A nanobody against a YlbF family regulator

The surface covered by this nanobody was mostly helical, with a short loop among the helices, and it mixed aliphatic and aromatic side chains with charged ones. It belonged to a YlbF family regulator from a Lachnospiraceae bacterium, possibly just one domain of that protein. All structures here were predicted, and every outcome was computed from them rather than measured.

Target sequence: MSSIQKSTEDLIESVKSGAAYRRYRKCEKALKKYPGLSEKLDKLRGDIYRLYDGSNSEELLENTEELQRMYQEMHKIPEVNAYLEAETELILQVRNIYRRLVGEVGIEPPDM

Starting nanobody: QVQLVETGGGLVQTGGSLRLSCKASGRTSDISIMGWFRQAPGKERDFVAKIYLKNDSTTYADSVKGRFTISRDNASNMVYLLMNNLKPEDTAVYYCAAVVIAMRGGIPREFGVYWGQGTQVTVSS

Predicted structure:
Amino acid sequence: MSSIQKSTEDLIESVKSGAAYRRYRKCEKALKKYPGLSEKLDKLRGDIYRLYDGSNSEELLENTEELQRMYQEMHKIPEVNAYLEAETELILQVRNIYRRLVGEVGIEPPDM
Amino acid sequence: QVQLVETGGGLVQTGGSLRLSCKASGRTSDISIMGWFRQAPGKERDFVAKIYLKNDSTTYADSVKGRFTISRDNASNMVYLLMNNLKPEDTAVYYCAAVVIAMRGGIPREFGVYWGQGTQVTVSS
């Protein structure tokens, strides 16, 4: 095993022992107590993302009021909001690790 | 909250032209898409045109391709619909719409759809 591989494994273990990861896993479990809820949330987020990036957008644009209604209904559920906040925090932690790595190594990140 | 106000509707003869304007105000920084829809009496609201504010990519309904042009002013939060070669079938109330999508960490954290009050376009024979 290379020294990079060992250090990567140690970093992964550190992330998994951190507060952000534990909160994410707790929120994930709470969400999964409701059958089908995580699948509905995944579909909704996927549809919104396709609107955002322009893929398959004409049909979704014509249904945007239904998407808005579904979004509003989903965000009334406390477990959904807690999950999304915890997920965002963990993702930002991981992105910060990436940006620090490239900055300290001296690699210029892509502009986009 | 985003507020949208349409102007520029009116009465025009077949073959004529109109330009509709839509001014967005309020929390406009996360508007991803602006577009135009129309609703003729007794019919459902139909898509007309959209513009993607990130890159100015445009899409049109087949019934208006080649006749209508959607555009925007980068500085003013204005979106326009230039309608040429108008036909009686284009008679409708035209609505401006804005889709707000705010991304954080690559995840959609805010999503909203906002509509203007509409402006009447009437195309006479």

Numbering runs sequentially along each chain, without an antibody scheme, and residues belong to the nanobody unless assigned to the target. At the outset, the third binding loop, CDR3, lay across target Ile48, Leu51 and Tyr71 and reached target Arg95. CDR1 and CDR2 met the region around target Leu51, while the framework contacted target Leu61 and Glu65. Each mutant was made from, and compared with, the best design so far, called the incumbent.

1. With tyrosine in place of Ser32 (CDR1) and leucine in place of Pro108 (CDR3), predicted affinity hardly moved. Ser32 had only grazed target Tyr52, whereas the tyrosine packed against it and hydrogen-bonded to its backbone. Leucine, like proline, rested on target Ile48. Elsewhere, contacts were gained and lost, Ile101 slipping off target Ile48, so the changes may have cancelled. The starting design remained the incumbent.

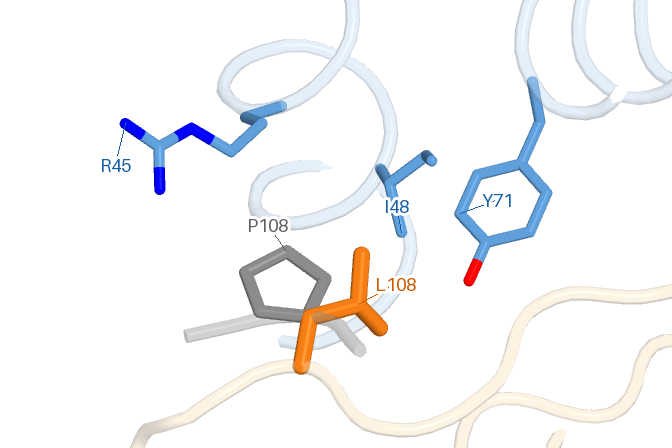
Leucine in place of Pro108 near target Arg45, Ile48 and Tyr71, with the old side chain gray, the new one orange and the target's residues blue. Only one of the repeated predictions is pictured each time, with dashes for its possible hydrogen bonds; some don't hold up in repeat predictions, and the text doesn't count them.

2. Introducing valine in place of Ile33 (CDR1) and isoleucine in place of Met103 (CDR3) lowered predicted binding. The shorter valine scarcely reached target Leu51, on which Ile33 had packed. Ile103 still met target Tyr49 and Tyr52, although a branched side chain may fit these rings less well than flexible methionine. Either substitution could have been responsible, and neither was kept.

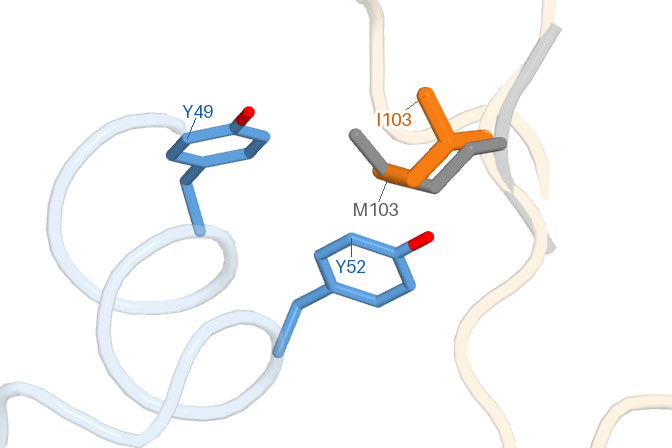
Isoleucine in place of Met103, with target Tyr49 and Tyr52.

3. Given arginine in place of Tyr52 (CDR2) and methionine in place of Ile101 (CDR3), expected affinity fell steeply. Tyr52 had packed on target Leu51 and Gly54 and hydrogen-bonded to their backbone, and Ile101 had lain against target Ile48, Leu51 and Tyr52. No reliable pose emerged for the discarded mutant, so a clash between the new charge and this largely nonpolar patch was only a possibility.

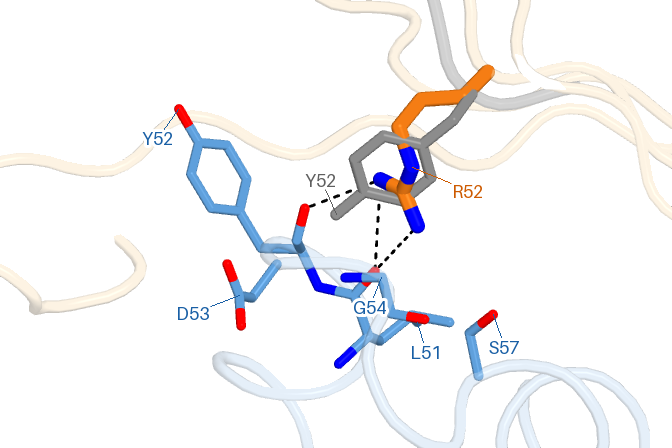
Arginine in place of Tyr52, with target Leu51, Tyr52, Asp53, Gly54 and Ser57.

4. The mutant with tryptophan in place of Gly105 and histidine in place of Arg109, both in CDR3, came out at predicted parity. Tryptophan exchanged glycine's backbone hydrogen bond to target Arg95 for packing on target Ile91, Val94 and Arg95. Histidine kept the backbone bond to target Tyr71 but lost arginine's bond to target Thr88. The far end of the site evidently had room for a ring, but the incumbent stood.

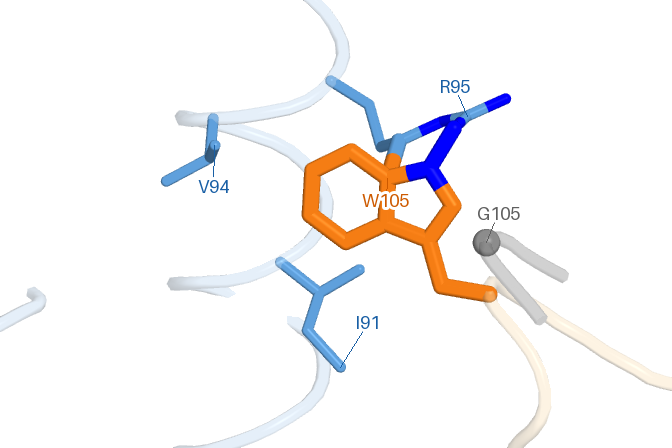
Tryptophan in place of Gly105 near target Ile91, Val94 and Arg95, with the old binder laid onto the new pose.

5. With methionine in place of Ile107 and serine in place of Arg109, both in CDR3, the complex was predicted to hold about as tightly as the incumbent's. Residue 107 left target Glu87 and Ile91 for target Arg45. Serine preserved the bond to target Tyr71, which needed only backbone, and gave up that to target Thr88. Neither original side chain seemed essential, though the pair was not adopted.

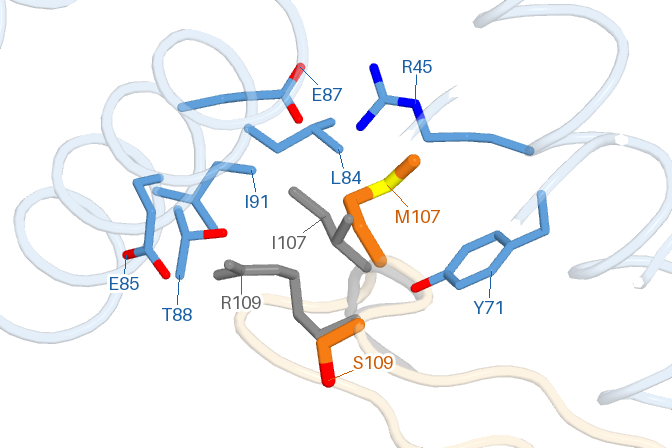
Methionine in place of Ile107 and serine in place of Arg109, with target Arg45, Tyr71, Glu87, Thr88 and Ile91.

6. Isoleucine in place of Val99 and leucine in place of Arg109, both in CDR3, were together judged neutral for predicted binding. Val99 had made no lasting contact, and isoleucine merely brushed target Leu61 and Thr64. Leucine again kept only the backbone bond to target Tyr71. As in the previous two mutants, the bond from Gly105 to target Arg95 vanished without evident cost. The incumbent was unchanged.

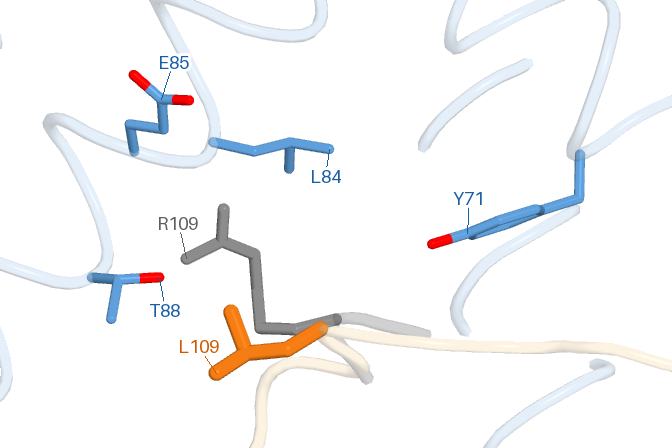
Leucine in place of Arg109, with target Tyr71, Leu84, Glu85 and Thr88.

7. Under glutamine in place of Ser32 (CDR1) and histidine in place of Phe111 (CDR3), predicted affinity declined. Glutamine added packing on target Tyr52. Phe111 had nestled among target Ile48, Leu51, Leu67, Gln68 and Tyr71, and histidine retained all but Leu51. A smaller, more polar ring probably suited this hydrophobic pocket less well, and the mutant was set aside.

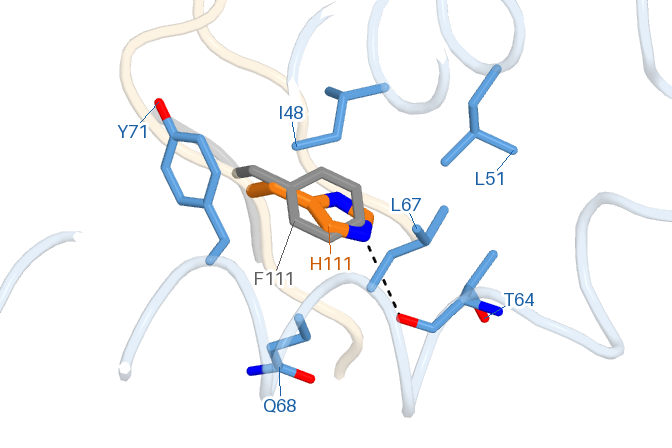
Histidine in place of Phe111, with target Ile48, Leu51, Leu67, Gln68 and Tyr71.

8. Introducing phenylalanine in place of Tyr52 and aspartate in place of Lys54 (CDR2), with methionine in place of Ile107 and isoleucine in place of Phe111 (CDR3), weakened predicted binding. Lacking a hydroxyl, Phe52 lost the hydrogen bonds to the target backbone and packed only on target Gly54. Residue 54 stayed marginal, and Met107 again turned to target Arg45. Ile111 touched target Thr64 but missed target Leu51, which thus lost its packing with both residues 52 and 111, a plausible cause. Nothing was carried forward.

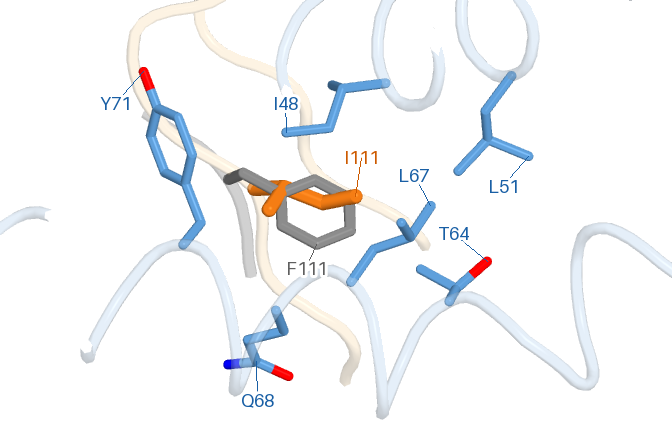
Isoleucine in place of Phe111, with target Ile48, Leu51, Thr64, Leu67, Gln68 and Tyr71.

9. Given asparagine in place of Tyr52 (CDR2) and alanine in place of Phe111 (CDR3), expected affinity decreased. Asparagine only skimmed target Gly54, and alanine reached nothing in the pocket but target Ile48. Removing both rings presumably left too much nonpolar surface uncovered, despite a new backbone bond from Pro108 to target Tyr71. The incumbent stayed.

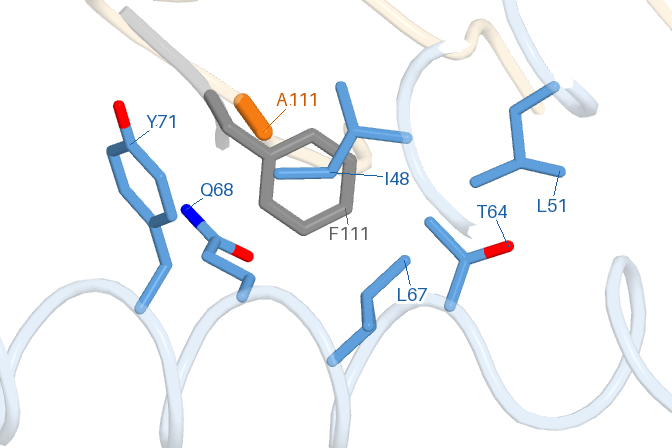
Alanine in place of Phe111, with target Ile48, Leu51, Leu67, Gln68 and Tyr71.

10. The mutant with valine in place of Ile101 and histidine in place of Arg109, both in CDR3, showed predicted parity. Valine held target Ile48 and Tyr52 but not Leu51, and histidine behaved as before. The nanobody's Tyr52 also released target Leu51, but Val99 now packed on that residue and Ser32 bonded to its backbone, perhaps compensating. The mutant was not retained.

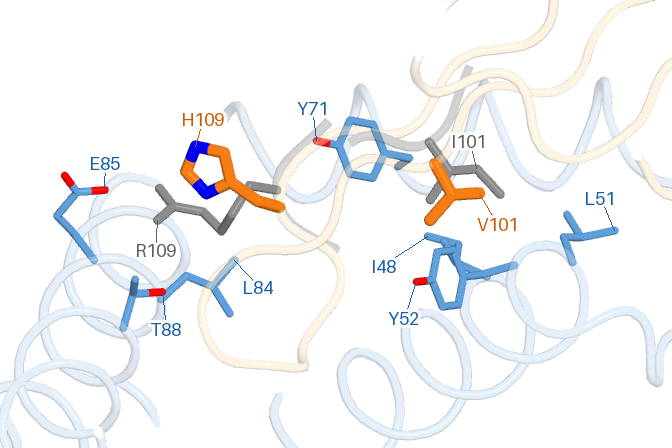
Valine in place of Ile101 and histidine in place of Arg109, with target Ile48, Leu51, Tyr52, Tyr71 and Thr88.

11. With asparagine in place of Ile33 (CDR1) and, in CDR3, valine in place of Ile107, glycine in place of Pro108 and tyrosine in place of Phe111, the complex was predicted to be far weaker than the incumbent's. The original residues had made nonpolar contacts, including those with target Ile48, Leu51 and Ile91. Added polarity and a looser loop might both have hurt, but the rejected mutant gave no trustworthy pose to inspect.

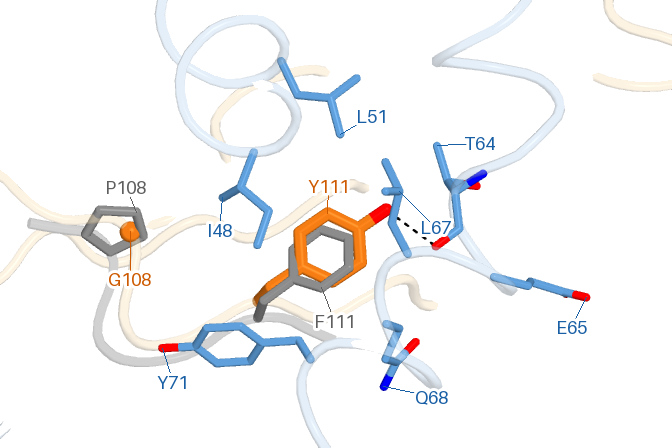
Tyrosine in place of Phe111 and glycine in place of Pro108, with target Ile48, Leu51, Leu67, Gln68 and Tyr71.

12. Valine in place of Gly105, phenylalanine in place of Pro108, serine in place of Arg109 and asparagine in place of Phe111, all in CDR3, were strongly destabilizing for predicted binding. The mutant could not be placed with confidence and was dropped. Ser109 had been tolerated earlier, as had other residues at 105 and 108, so suspicion fell on a small polar amide in the pocket of Phe111.

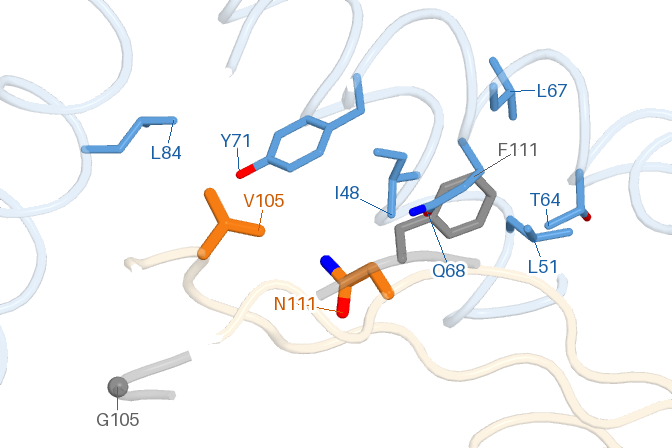
Asparagine in place of Phe111 and valine in place of Gly105, with target Ile48, Leu51, Leu67, Tyr71 and Leu84.

13. Under glutamate in place of Met103 and methionine in place of Phe111, both in CDR3, predicted affinity went down. Glutamate hydrogen-bonded to target Tyr52 and still packed on it, but abandoned target Tyr49. Met111 gained target Thr64 and missed target Leu51, which Ile33 also left. Hydrophobicity alone may not have replaced the shape of the phenyl ring, although the glutamate could share the blame. The incumbent survived.

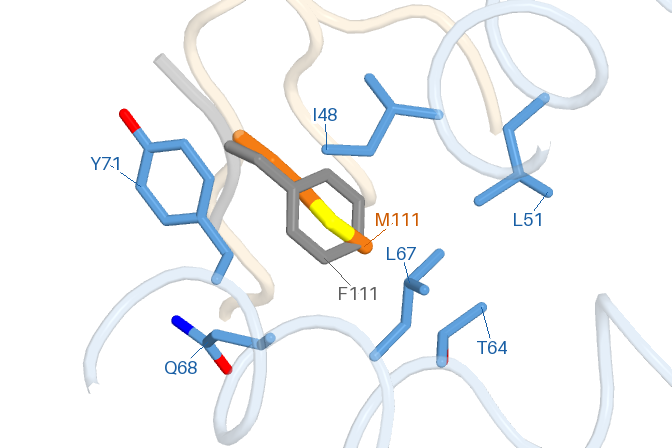
Methionine in place of Phe111, with target Ile48, Leu51, Thr64, Leu67, Gln68 and Tyr71.

14. Introducing proline in place of Ser32 (CDR1) and, in CDR3, arginine in place of Gly106, leucine in place of Ile107 and valine in place of Gly112 left predicted binding essentially intact. Residues 32, 106 and 112 touched the target only lightly before and after, which may explain their tolerance. Residue 107 moved from target Glu87 and Ile91 to target Leu84, and Pro108 gained a hold on target Tyr71 as hydrogen bonds lapsed elsewhere. None of this was kept.

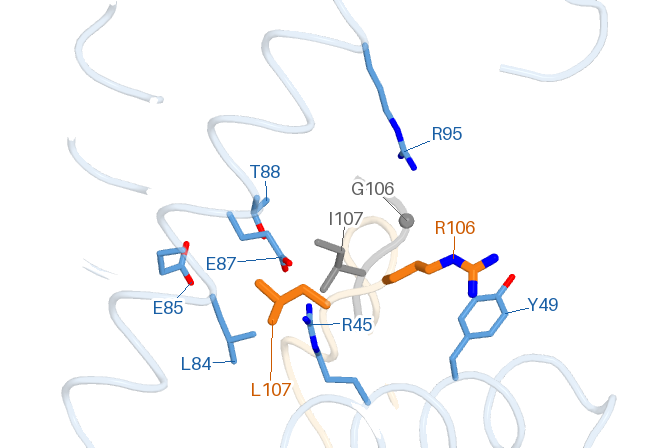
Leucine in place of Ile107 and arginine in place of Gly106, with target Arg45, Tyr49, Leu84, Glu87 and Arg95.

15. Given phenylalanine in place of Ile101, methionine in place of Gly106, tyrosine in place of Phe111 and histidine in place of Val113, all in CDR3, expected affinity dropped sharply. Ile101 and Phe111 had shared target Ile48 and Leu51, and Val113 had rested on target Thr64 and Gln68. Larger side chains may have crowded these surfaces, but no dependable pose was available to confirm it. The mutant was discarded.

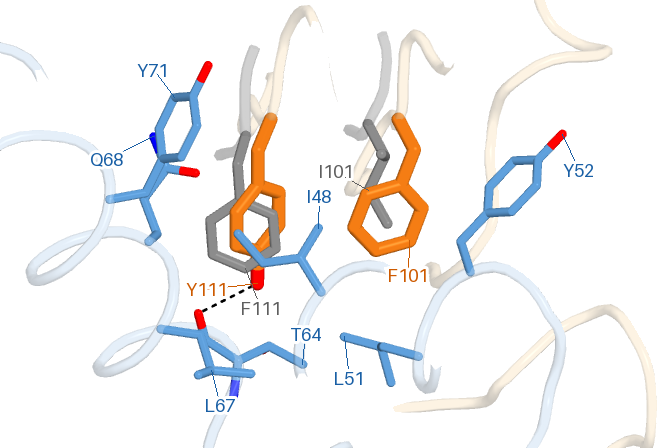
Tyrosine in place of Phe111 and phenylalanine in place of Ile101, with target Ile48, Leu51, Tyr52, Leu67 and Tyr71.

16. The mutant with proline in place of Gly106, arginine in place of Ile107, glycine in place of Glu110 and aspartate in place of Gly112, all in CDR3, registered a predicted loss. Pro106 and Arg107 made no stable contact, forfeiting isoleucine's packing on target Glu87 and Ile91. Gly110 gained a backbone bond to target Tyr71, while Asp112 stayed peripheral and Val113 lost its bond to target Gln68. The tip of the loop seemed to have disengaged, and the incumbent remained.

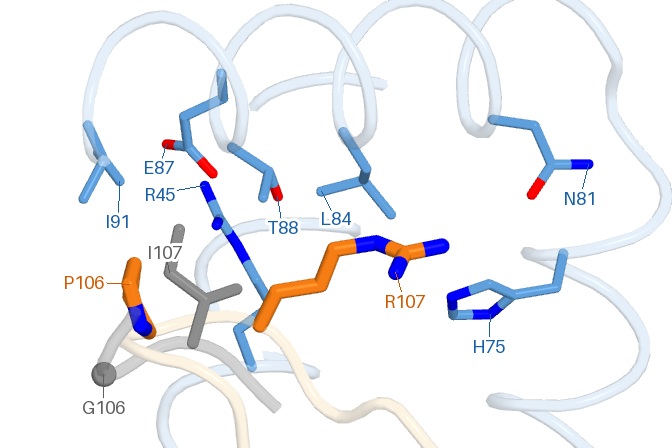
Arginine in place of Ile107 and proline in place of Gly106, with target Arg45, Leu84, Glu87, Thr88 and Ile91.

17. With glycine in place of Glu110 and leucine in place of Val113, both in CDR3, the complex was predicted to hold more tightly than the incumbent's. Residue 110 only grazed target Tyr71 in either form. Leucine kept valine's packing on target Thr64 and Gln68 and the backbone bond to the latter, and extended to target Glu65. Its reach may have helped, as may removing a negative charge near an acidic target surface. This mutant became the incumbent.

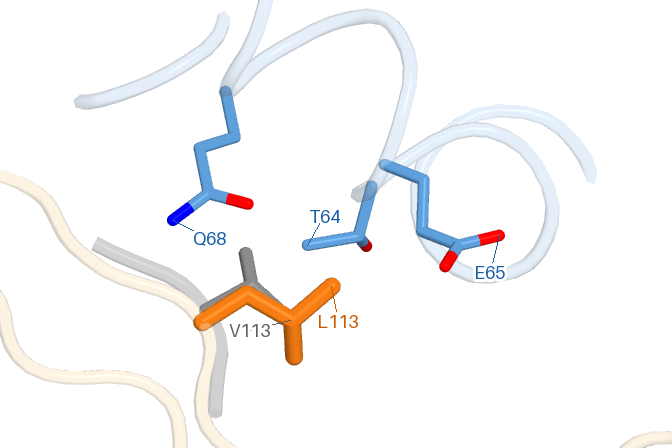
Leucine in place of Val113, with target Thr64, Glu65 and Gln68.

18. Isoleucine in place of Val100, phenylalanine in place of Arg104, leucine in place of Arg109 and asparagine in place of Gly112, all in CDR3, were together stabilizing for predicted binding. In the incumbent, Arg104 had packed on target Thr88 and Leu92 and formed a salt bridge with target Glu89, while Arg109 paired with target Glu85 and bonded to target Tyr71 and Thr88. Phe104 instead lay on target Ile91, Val94, Arg95 and Tyr98, and Leu109 on target Thr88 and Ile91. Residues 100 and 112 made little or no contact. Burying nonpolar surface probably outweighed the salt bridges, which compete with water, though Leu109 had brought no gain in mutant 6. All four substitutions passed into the new incumbent.

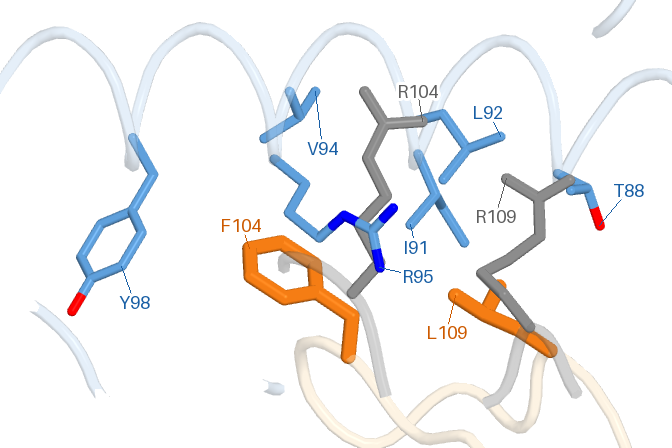
Leucine in place of Arg109 and phenylalanine in place of Arg104 near target Thr88, Ile91, Val94, Arg95 and Tyr98, with the old binder laid onto the new pose.

19. Under isoleucine in place of Thr59 (CDR2) and isoleucine in place of Met103 (CDR3), predicted affinity fell. Residue 59 still packed on target Leu61, and residue 103 on target Tyr49 and Tyr52, so the contacts did not explain the loss. Ile103 had also appeared in mutant 2, hinting at a preference for methionine. The incumbent was retained.

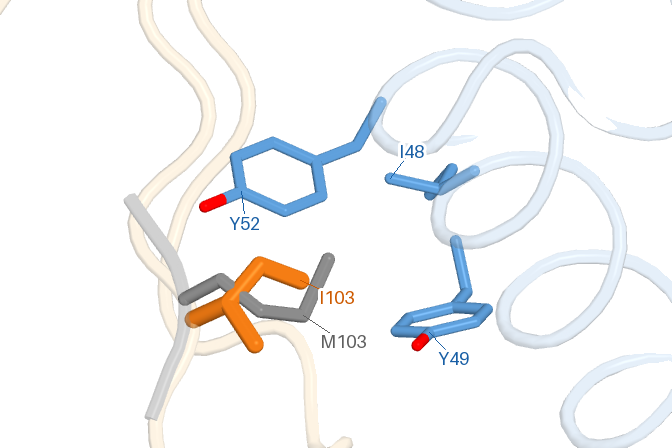
Isoleucine in place of Met103, with target Ile48, Tyr49 and Tyr52.

The best design overall was mutant 18, carrying Ile100, Phe104, Leu109, Gly110, Asn112 and Leu113. It was predicted to bind far better than the starting nanobody, although its modelled interface was only moderately certain.

Final nanobody: QVQLVETGGGLVQTGGSLRLSCKASGRTSDISIMGWFRQAPGKERDFVAKIYLKNDSTTYADSVKGRFTISRDNASNMVYLLMNNLKPEDTAVYYCAAVIIAMFGGIPLGFNLYWGQGTQVTVSS

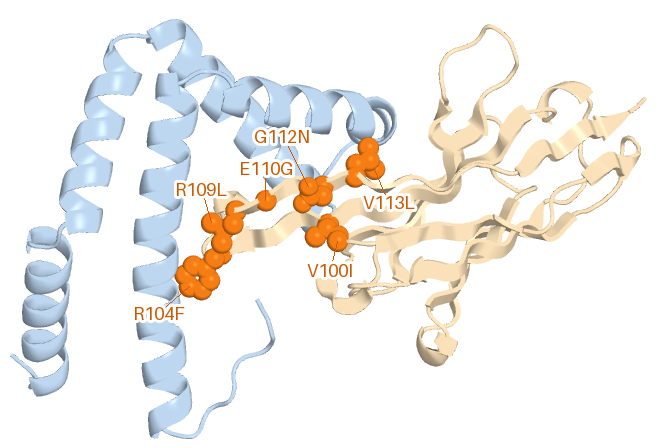
The final complex, with the target pale blue, the binder pale orange and the side chains that differ from the start shown as orange spheres.

For this target, the predictions favored a hydrophobic CDR3 anchored by phenylalanine at 111, in the pocket of target Ile48, Leu51, Leu67, Gln68 and Tyr71. Around that anchor they favored a branched aliphatic residue at 101, isoleucine at 33 against target Leu51, methionine at 103 against target Tyr49 and Tyr52, and tyrosine at 52 to bond with the target backbone. The framework supplied Phe47 on target Leu61 and a salt bridge from Arg45 to target Glu65. Gains came with leucine at 113 alongside glycine at 110, and with phenylalanine at 104 and leucine at 109 covering the patch around target Ile91. Positions 32 and 112 appeared permissive. The predictions disfavored replacing Phe111, Tyr52 or Met103, enlarging residue 101, and combining proline at 106 with a charge at 107. Because substitutions always came in groups, each of these preferences remained an inference.